Mutating a nanobody against an archaeal UPF0033 protein

The target, a UPF0033 domain-containing protein from unclassified Euryarchaeota: MSKVRRVDVLGFYCPVPVHEARRALNEMKEGEILEVISDDPETLHDIPALVARLNITLESVTENAGEFTFRLKNSEGKK

The starting nanobody: QVQLVESGGGSVQAGGSLRLSCAASGSTSSIFITGWYRQAPGKQRELVAAIYNNGVTVYADFVKGRFTISRDNAKNTVYLQMNSLKPEDTAVYYCKASEIDPEYGIRLGDYWGQGTQVTVSS

The predicted pose of the binder on its target:
Amino acid sequence: MSKVRRVDVLGFYCPVPVHEARRALNEMKEGEILEVISDDPETLHDIPALVARLNITLESVTENAGEFTFRLKNSEGKK
Amino acid sequence: QVQLVESGGGSVQAGGSLRLSCAASGSTSSIFITGWYRQAPGKQRELVAAIYNNGVTVYADFVKGRFTISRDNAKNTVYLQMNSLKPEDTAVYYCKASEIDPEYGIRLGDYWGQGTQVTVSS
């Protein structure tokens, strides 16, 4: 079941983007995709750091006009 | 405990190429992202490109197609290949590396290089 869920945190700074992303990650089911959209440059480090220890894959990061989109997938079969 | 040493800057004519290197030393096993930032006089420091430890890359919108970031894990070195350089690329280029907190998945801290000047003449 591929389902893309968006978390829009434009206009927010630490700790809001990290807290919202963490909450959404805790609700993810296997195979779901989460897109976090942020304009805080610190999220380049903070959002991917959240998933470094989880069964969540950072698939891509894109930047356009100061807006970052982080694509995160709960793709791991094994926990 | 991580030291970053940049090299490869210099002066070049428009249309030319440069390759920047960022060599990391010290306790580098926790680094999860290394990137290049630049700052021109009177402007804010801005992302140029970054590479994550899983190989995912990000490029600022303005550099797509001209610059390529890469990593040599054996040398703990990240490169920025800059092609088709323009006068507006003139800036001090900084390498930045960040470590993670293994318990909570949050950033422990950042390390910056000293900066290397890139000057592109018309």

The site joins a helical face of the target, from Leu44 to Arg53, to a strand running from Leu58 to Asn64. Initially, the binder's CDR1 and CDR3 loops cover the helix, while CDR2 reaches along the strand. Numbering is sequential along each chain, not by an antibody scheme, and residues belong to the binder unless marked as the target's. All structures and binding effects here are predicted by computation rather than measured in a laboratory. Each trial mutates the incumbent, the best design so far.

1. What does V58A+I100F+P102D+R107D do to the starting design? Result: It ranks far lower, with no reliable pose. Arg107 in CDR3 forms salt bridges with target Glu42 and Asp46, so aspartate plausibly turns attraction into repulsion, although the other mutations may contribute.

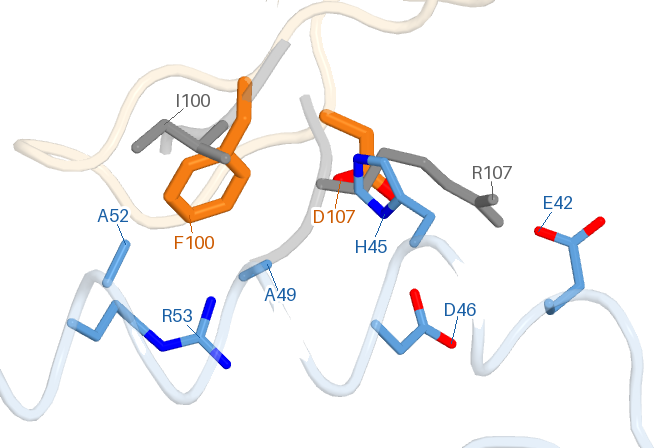
R107D and I100F near target Glu42, Asp46 and Ala49, with old side chains gray, new ones orange and target residues blue. Each close-up shows one of several predicted models, with close polar atoms joined by dashes; the text counts only contacts that most of the models share.

2. How does I33M+N53W+V56I+I100L fare? Result: It is predicted to improve binding and becomes the incumbent. Where Asn53 has no stable contact, Trp53 lies against target Pro48, Ala52 and Leu58. Met33 adds target Leu44, Leu100 adds target Arg53, and Ile56 trades target Leu58 for Glu59. Broader nonpolar packing probably helps, but no mutation is tested alone.

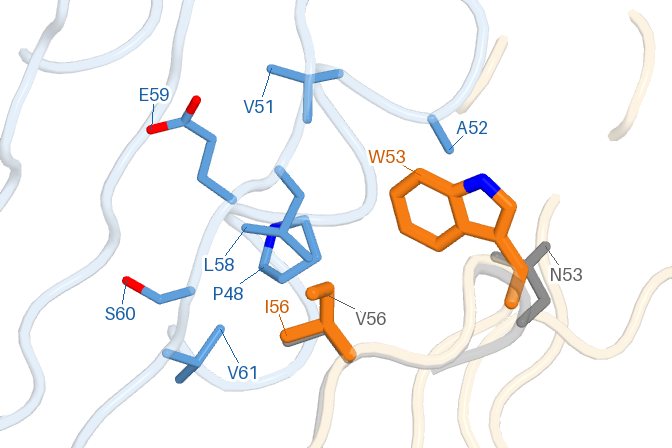
V56I and N53W beside target Pro48, Ala52, Leu58 and Glu59.

3. What follows from M33F+Y52R+I56L+Y59W? Result: Predicted binding is greatly impaired, and the binder's placement is uncertain. The incumbent's Tyr52, in CDR2, hydrogen-bonds to the target's Leu44 backbone and nestles among target Pro48, Leu58 and Val61. Such nonpolar surroundings probably suit charged arginine poorly.

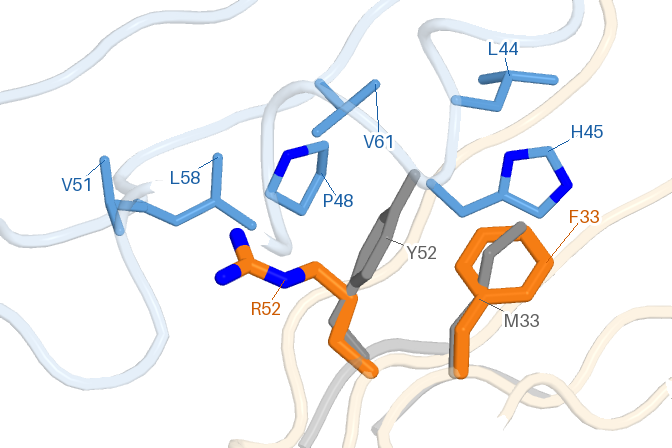
Y52R and M33F, laid onto the earlier pose, near target Leu44, His45 and Pro48.

4. Where does F32Y+Y52N+I56F+G105P rank? Result: Far lower, without a dependable complex. Asparagine cannot fill the space of the Tyr52 ring, and Tyr32 adds a hydroxyl where Phe32 covers target His45, Pro48 and Ala49. Either could matter, as could a stiffer CDR3.

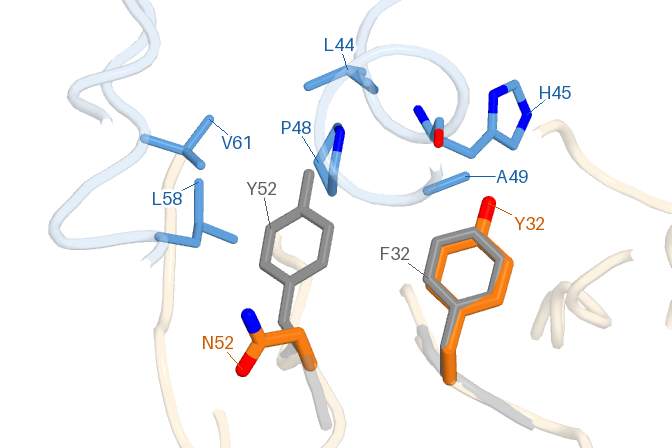
F32Y and Y52N, laid onto the earlier pose, near target His45, Pro48 and Leu58.

5. And Y52L+V58F+L100D+P102E? Result: This also ranks far lower, and no clear binding mode emerges. Besides removing Tyr52, it adds bulk where Val58 meets target Val61 and Thr62, and charge where Leu100 rests on target Ala49 and Arg53.

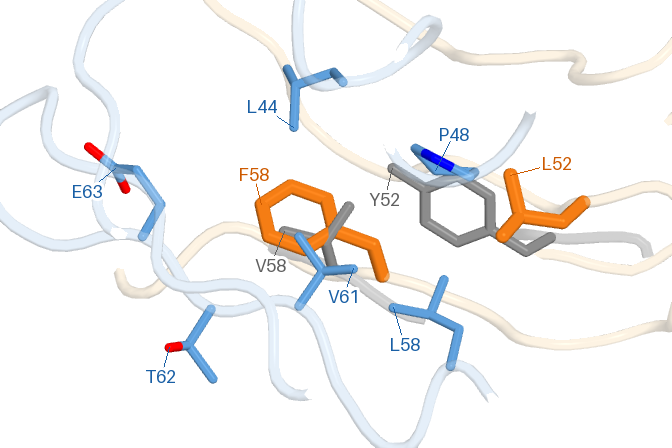
V58F and Y52L beside target Leu44, Val61 and Thr62.

6. What is the effect of N54G+I56L+D110Q? Result: It is predicted to impair binding severely. Gly54 loses the Asn54 hydrogen bond to the target's Leu58 backbone. Leu56 still lies on the strand, but Tyr52 loses target Leu58 and Val61, and Trp53 loses target Pro48. Asn54 may therefore help seat all of CDR2.

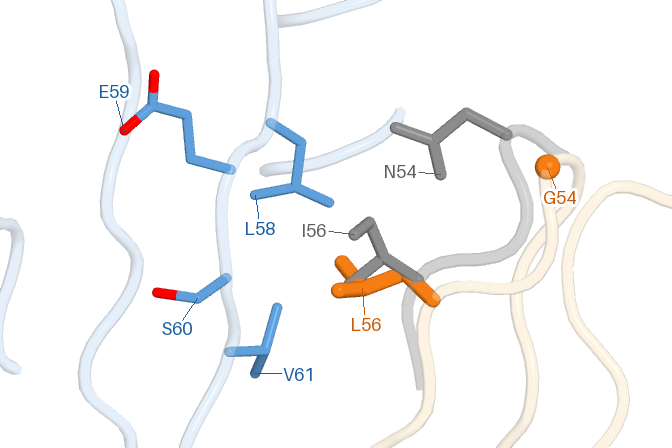
I56L and N54G along target Leu58 to Val61.

7. How about Y52V+T57I+G105M+R107N? Result: The variant ranks far lower and cannot be placed with confidence. Valine lacks the ring and hydroxyl of Tyr52, while neutral Asn107 cannot form salt bridges with target Glu42 and Asp46. These likely costs cannot be separated.

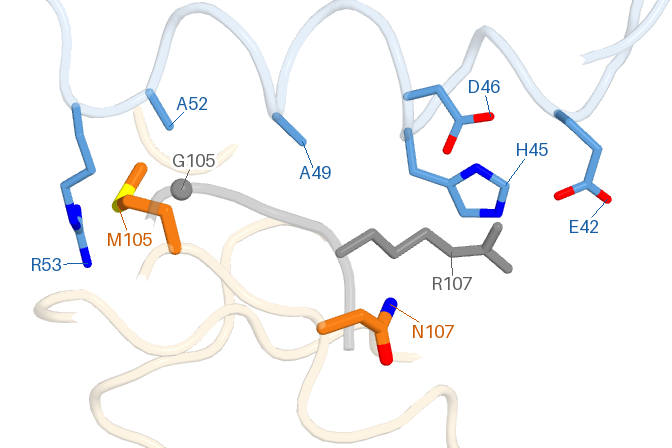
R107N and G105M, laid onto the earlier pose, near target Glu42, Asp46 and Arg53.

8. What happens with W53N+I56V+E99S+Y104P? Result: Predicted binding is about unchanged, and the incumbent stays. The Trp53 packing disappears, but Pro104 meets target Arg53, Val56 regains target Leu58, and Ser98 hydrogen-bonds to target His45. Gains may offset losses, so tryptophan is not indispensable.

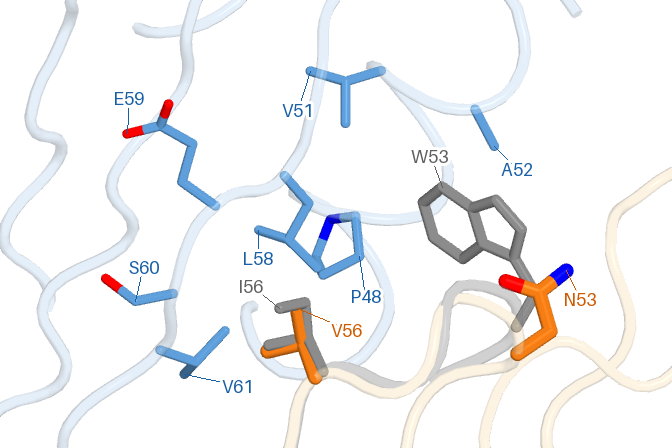
I56V and W53N near target Pro48, Ala52, Leu58 and Ser60.

9. Where does T28N+S30D+I106D land? Result: It ranks higher and becomes the incumbent. Asp30 in CDR1 forms a salt bridge with target Arg53, where serine has no lasting contact. Asp106 only grazes target Arg22, and Asn28 has no steady partner. Acids near these arginines plausibly help, even though Asp110 now sits near the like-charged target Glu42.

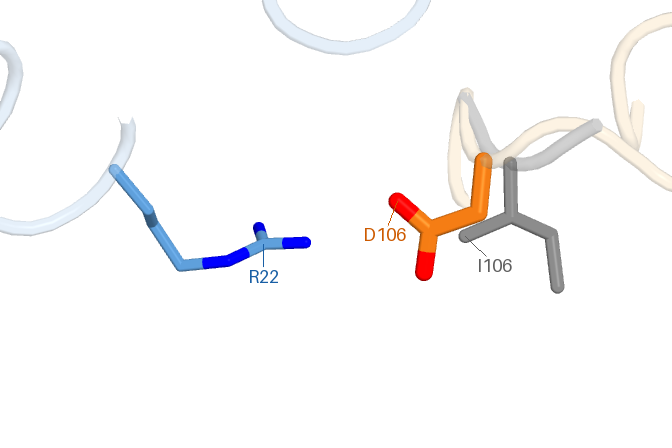
I106D beside target Arg22.

10. What does N28T+F32Y+W53D+L100I bring? Result: A large predicted impairment of binding. Tyr32 gains hydrogen bonds to target His45, but Asp53 loses the tryptophan's packing, Ile100 no longer reaches target Arg53, and the Asp30 salt bridge goes. The new hydrogen bonds apparently cannot repay those losses.

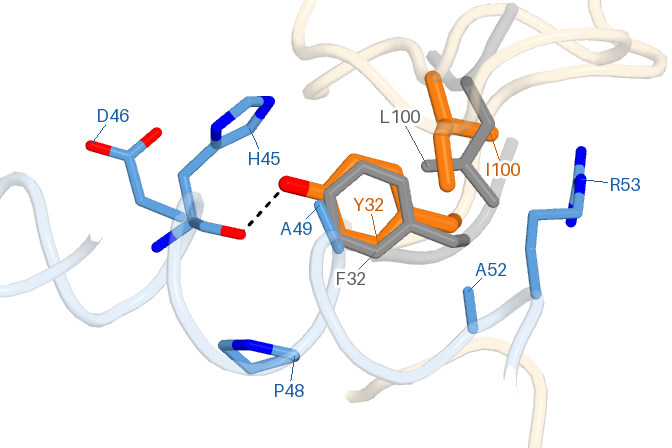
F32Y and L100I near target His45, Ala49 and Arg53.

11. How does S29Q+F32W+W53F+V58P compare? Result: It ranks far lower. Trp32 meets target Val51 instead of His45, Pro48 and Ala49, Phe53 finds no steady contact, and Pro58 loses target Thr62. Met33 and Lys96 also lose contacts with target His45. Aromatic rings do not appear interchangeable here.

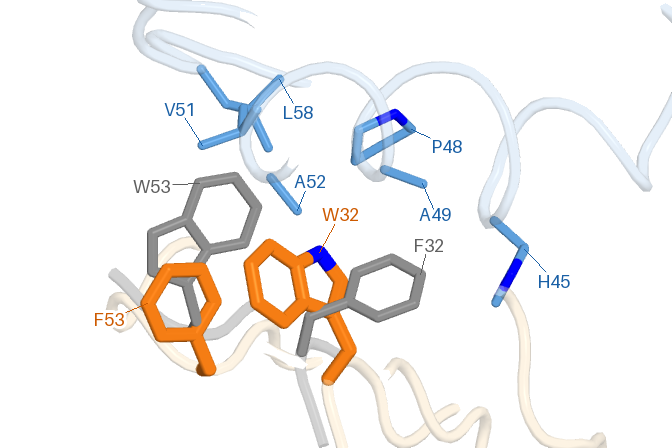
F32W and W53F near target His45, Pro48, Val51 and Leu58.

12. What comes of Y52L+I56V+L100T+D106L? Result: Binding is predicted to be much impaired, with no trustworthy pose. Val56 is tolerated elsewhere, so suspicion falls more on Leu52, which cannot hydrogen-bond to target Leu44, and on the smaller, more polar Thr100.

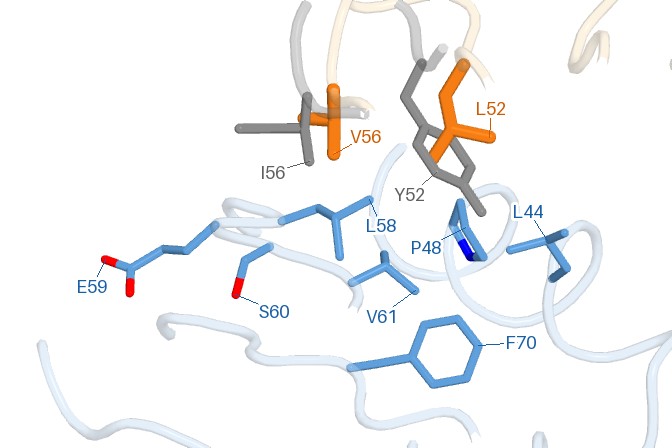
Y52L and I56V near target Leu44, Pro48, Leu58 and Ser60.

13. And N54R+I56P+D110E? Result: The design ranks far lower. Arg54 hydrogen-bonds to target Asn55 instead of the Leu58 backbone, and Pro56 exchanges target Glu59 and Ser60 for Leu58. The Met33 packing and Asp30 salt bridge vanish, suggesting that the disturbance spreads to CDR1. Glu110 remains near the like-charged target Glu42.

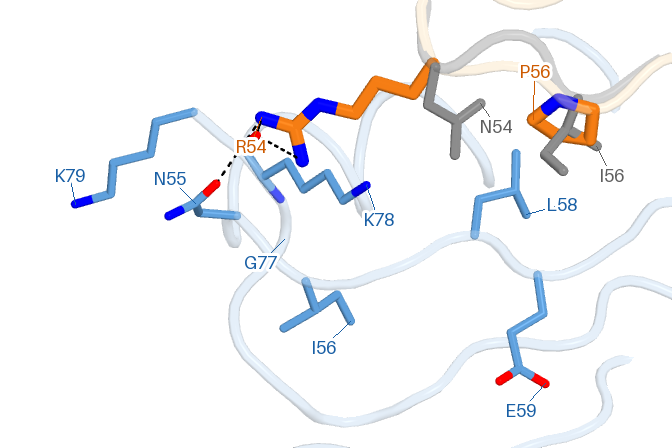
I56P and N54R near target Asn55, Leu58 and Glu59.

14. Where does Y52L+Y59L+L100I+D106N stand? Result: Far lower, with its position on the target unresolved. Tyr59 and Asp106 only skim the target, and the starting design accommodates Ile100, so losing Tyr52 is the likeliest cause.

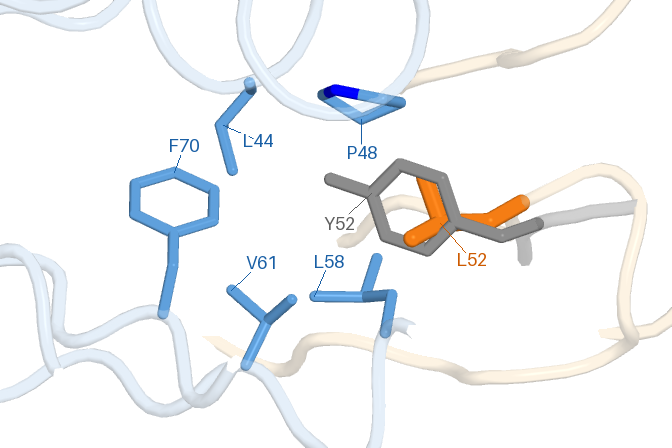
Y52L among target Leu44, Pro48, Leu58 and Val61.

15. What about Y52R+S98L+L100I? Result: It is predicted to impair binding sharply, and no convincing complex forms. Arginine again replaces a ring in nonpolar surroundings, while Leu98 might crowd target His45, which serine only brushes.

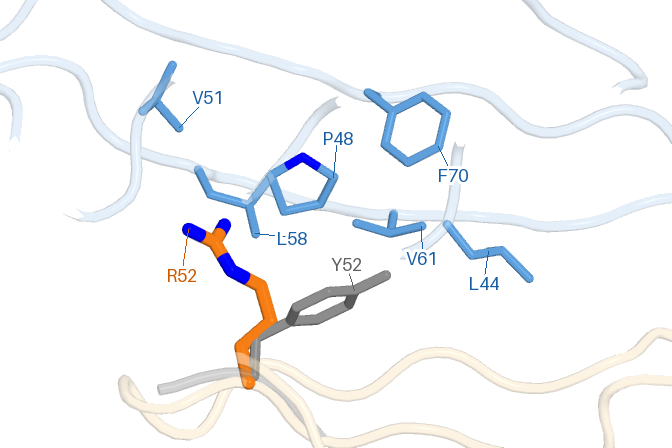
Y52R, laid onto the earlier pose, among target Leu44, Pro48, Leu58 and Val61.

16. How does D30T+Y52K+V58I perform? Result: It ranks far lower, leaving the pose in doubt. Threonine cannot keep the salt bridge to target Arg53, and lysine substitutes a flexible, charged chain for the Tyr52 ring. Both are plausible costs.

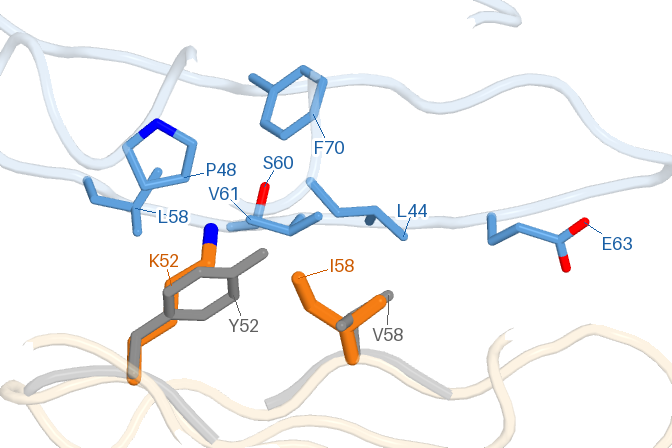
Y52K and V58I, laid onto the earlier pose, near target Leu44, Pro48 and Val61.

17. What does I56V+P102E+G105D+G109N do? Result: It is predicted to improve binding and becomes the incumbent. Val56 returns to target Leu58, and CDR3 appears to resettle: Asp105 and Arg107 gain backbone hydrogen bonds with target Arg53, while Leu108 covers target His45 and Ala49. This seems to outweigh losing the Asp30 salt bridge and the Arg107 contacts with target His45. Glu102 and Asn109 lack steady partners, so contacts do not explain their part.

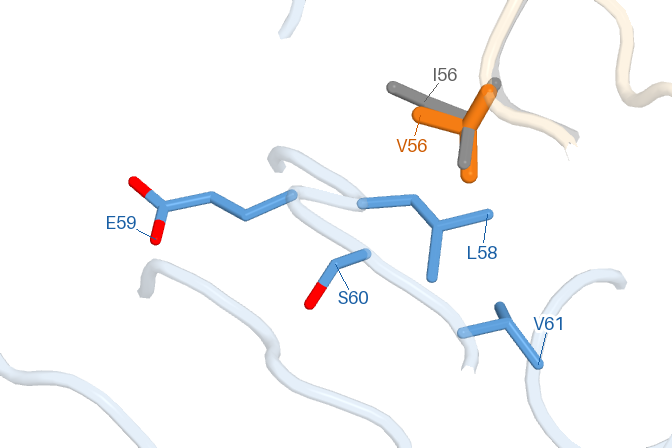
I56V along target Leu58 to Val61.

18. What happens with M33V+W53N+L100I+D105G? Result: It ranks far lower. Val33 loses target Leu44, Asn53 gives up the tryptophan's packing, and Ile100 merely grazes the helix. Positions 105 and 107 lose their backbone hydrogen bonds with target Arg53. Since trial 8 tolerates W53N, the combined losses probably explain the fall.

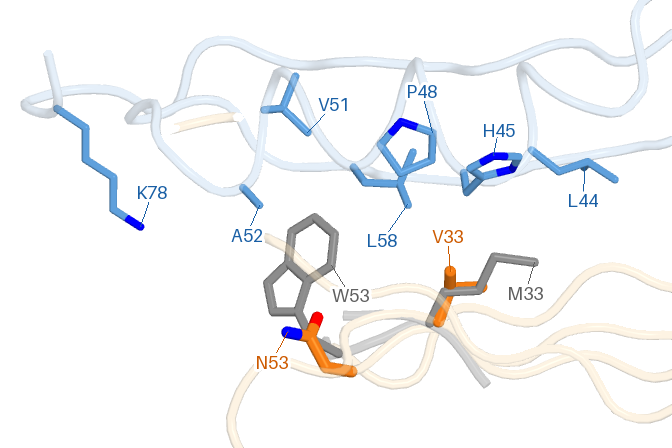
W53N and M33V near target Leu44, His45, Pro48 and Ala52.

The best design comes from trial 17. It carries T28N+S30D+I33M+N53W+I100L+P102E+G105D+I106D+G109N, ranks far higher than the start, and has a confidently predicted interface.

Its sequence: QVQLVESGGGSVQAGGSLRLSCAASGSNSDIFMTGWYRQAPGKQRELVAAIYWNGVTVYADFVKGRFTISRDNAKNTVYLQMNSLKPEDTAVYYCKASELDEEYDDRLNDYWGQGTQVTVSS

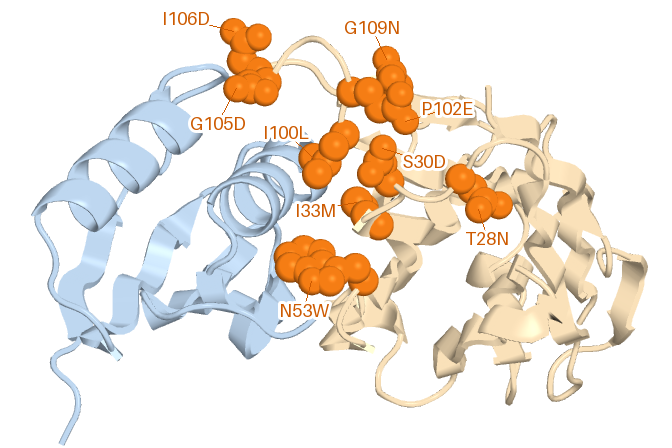
The final complex, with the target pale blue, the binder pale orange and side chains that differ from the start as orange spheres.

What, then, does this target want? In CDR2, the predictions favor Tyr52 bridging helix and strand, Asn54 hydrogen-bonding to the strand's backbone, a broad tryptophan ring at 53, and compact aliphatic side chains at 56 and 58. Over the helix, they favor nonpolar packing from Phe32, Met33, Leu100 and Leu108, a hydrogen bond from Lys96 to target His45, and an acid-rich CDR3 making backbone hydrogen bonds with target Arg53. Framework Leu47 and Asp61 add contacts with target Leu44 and Glu63, respectively.

The predictions disfavor combinations that replace Tyr52 with a nonaromatic residue, alter Asn54, Val58 or Arg107, enlarge Phe32, or put a polar side chain at 100. Because every trial changes several residues, each preference is an inference, and keeping Tyr52 is the best supported.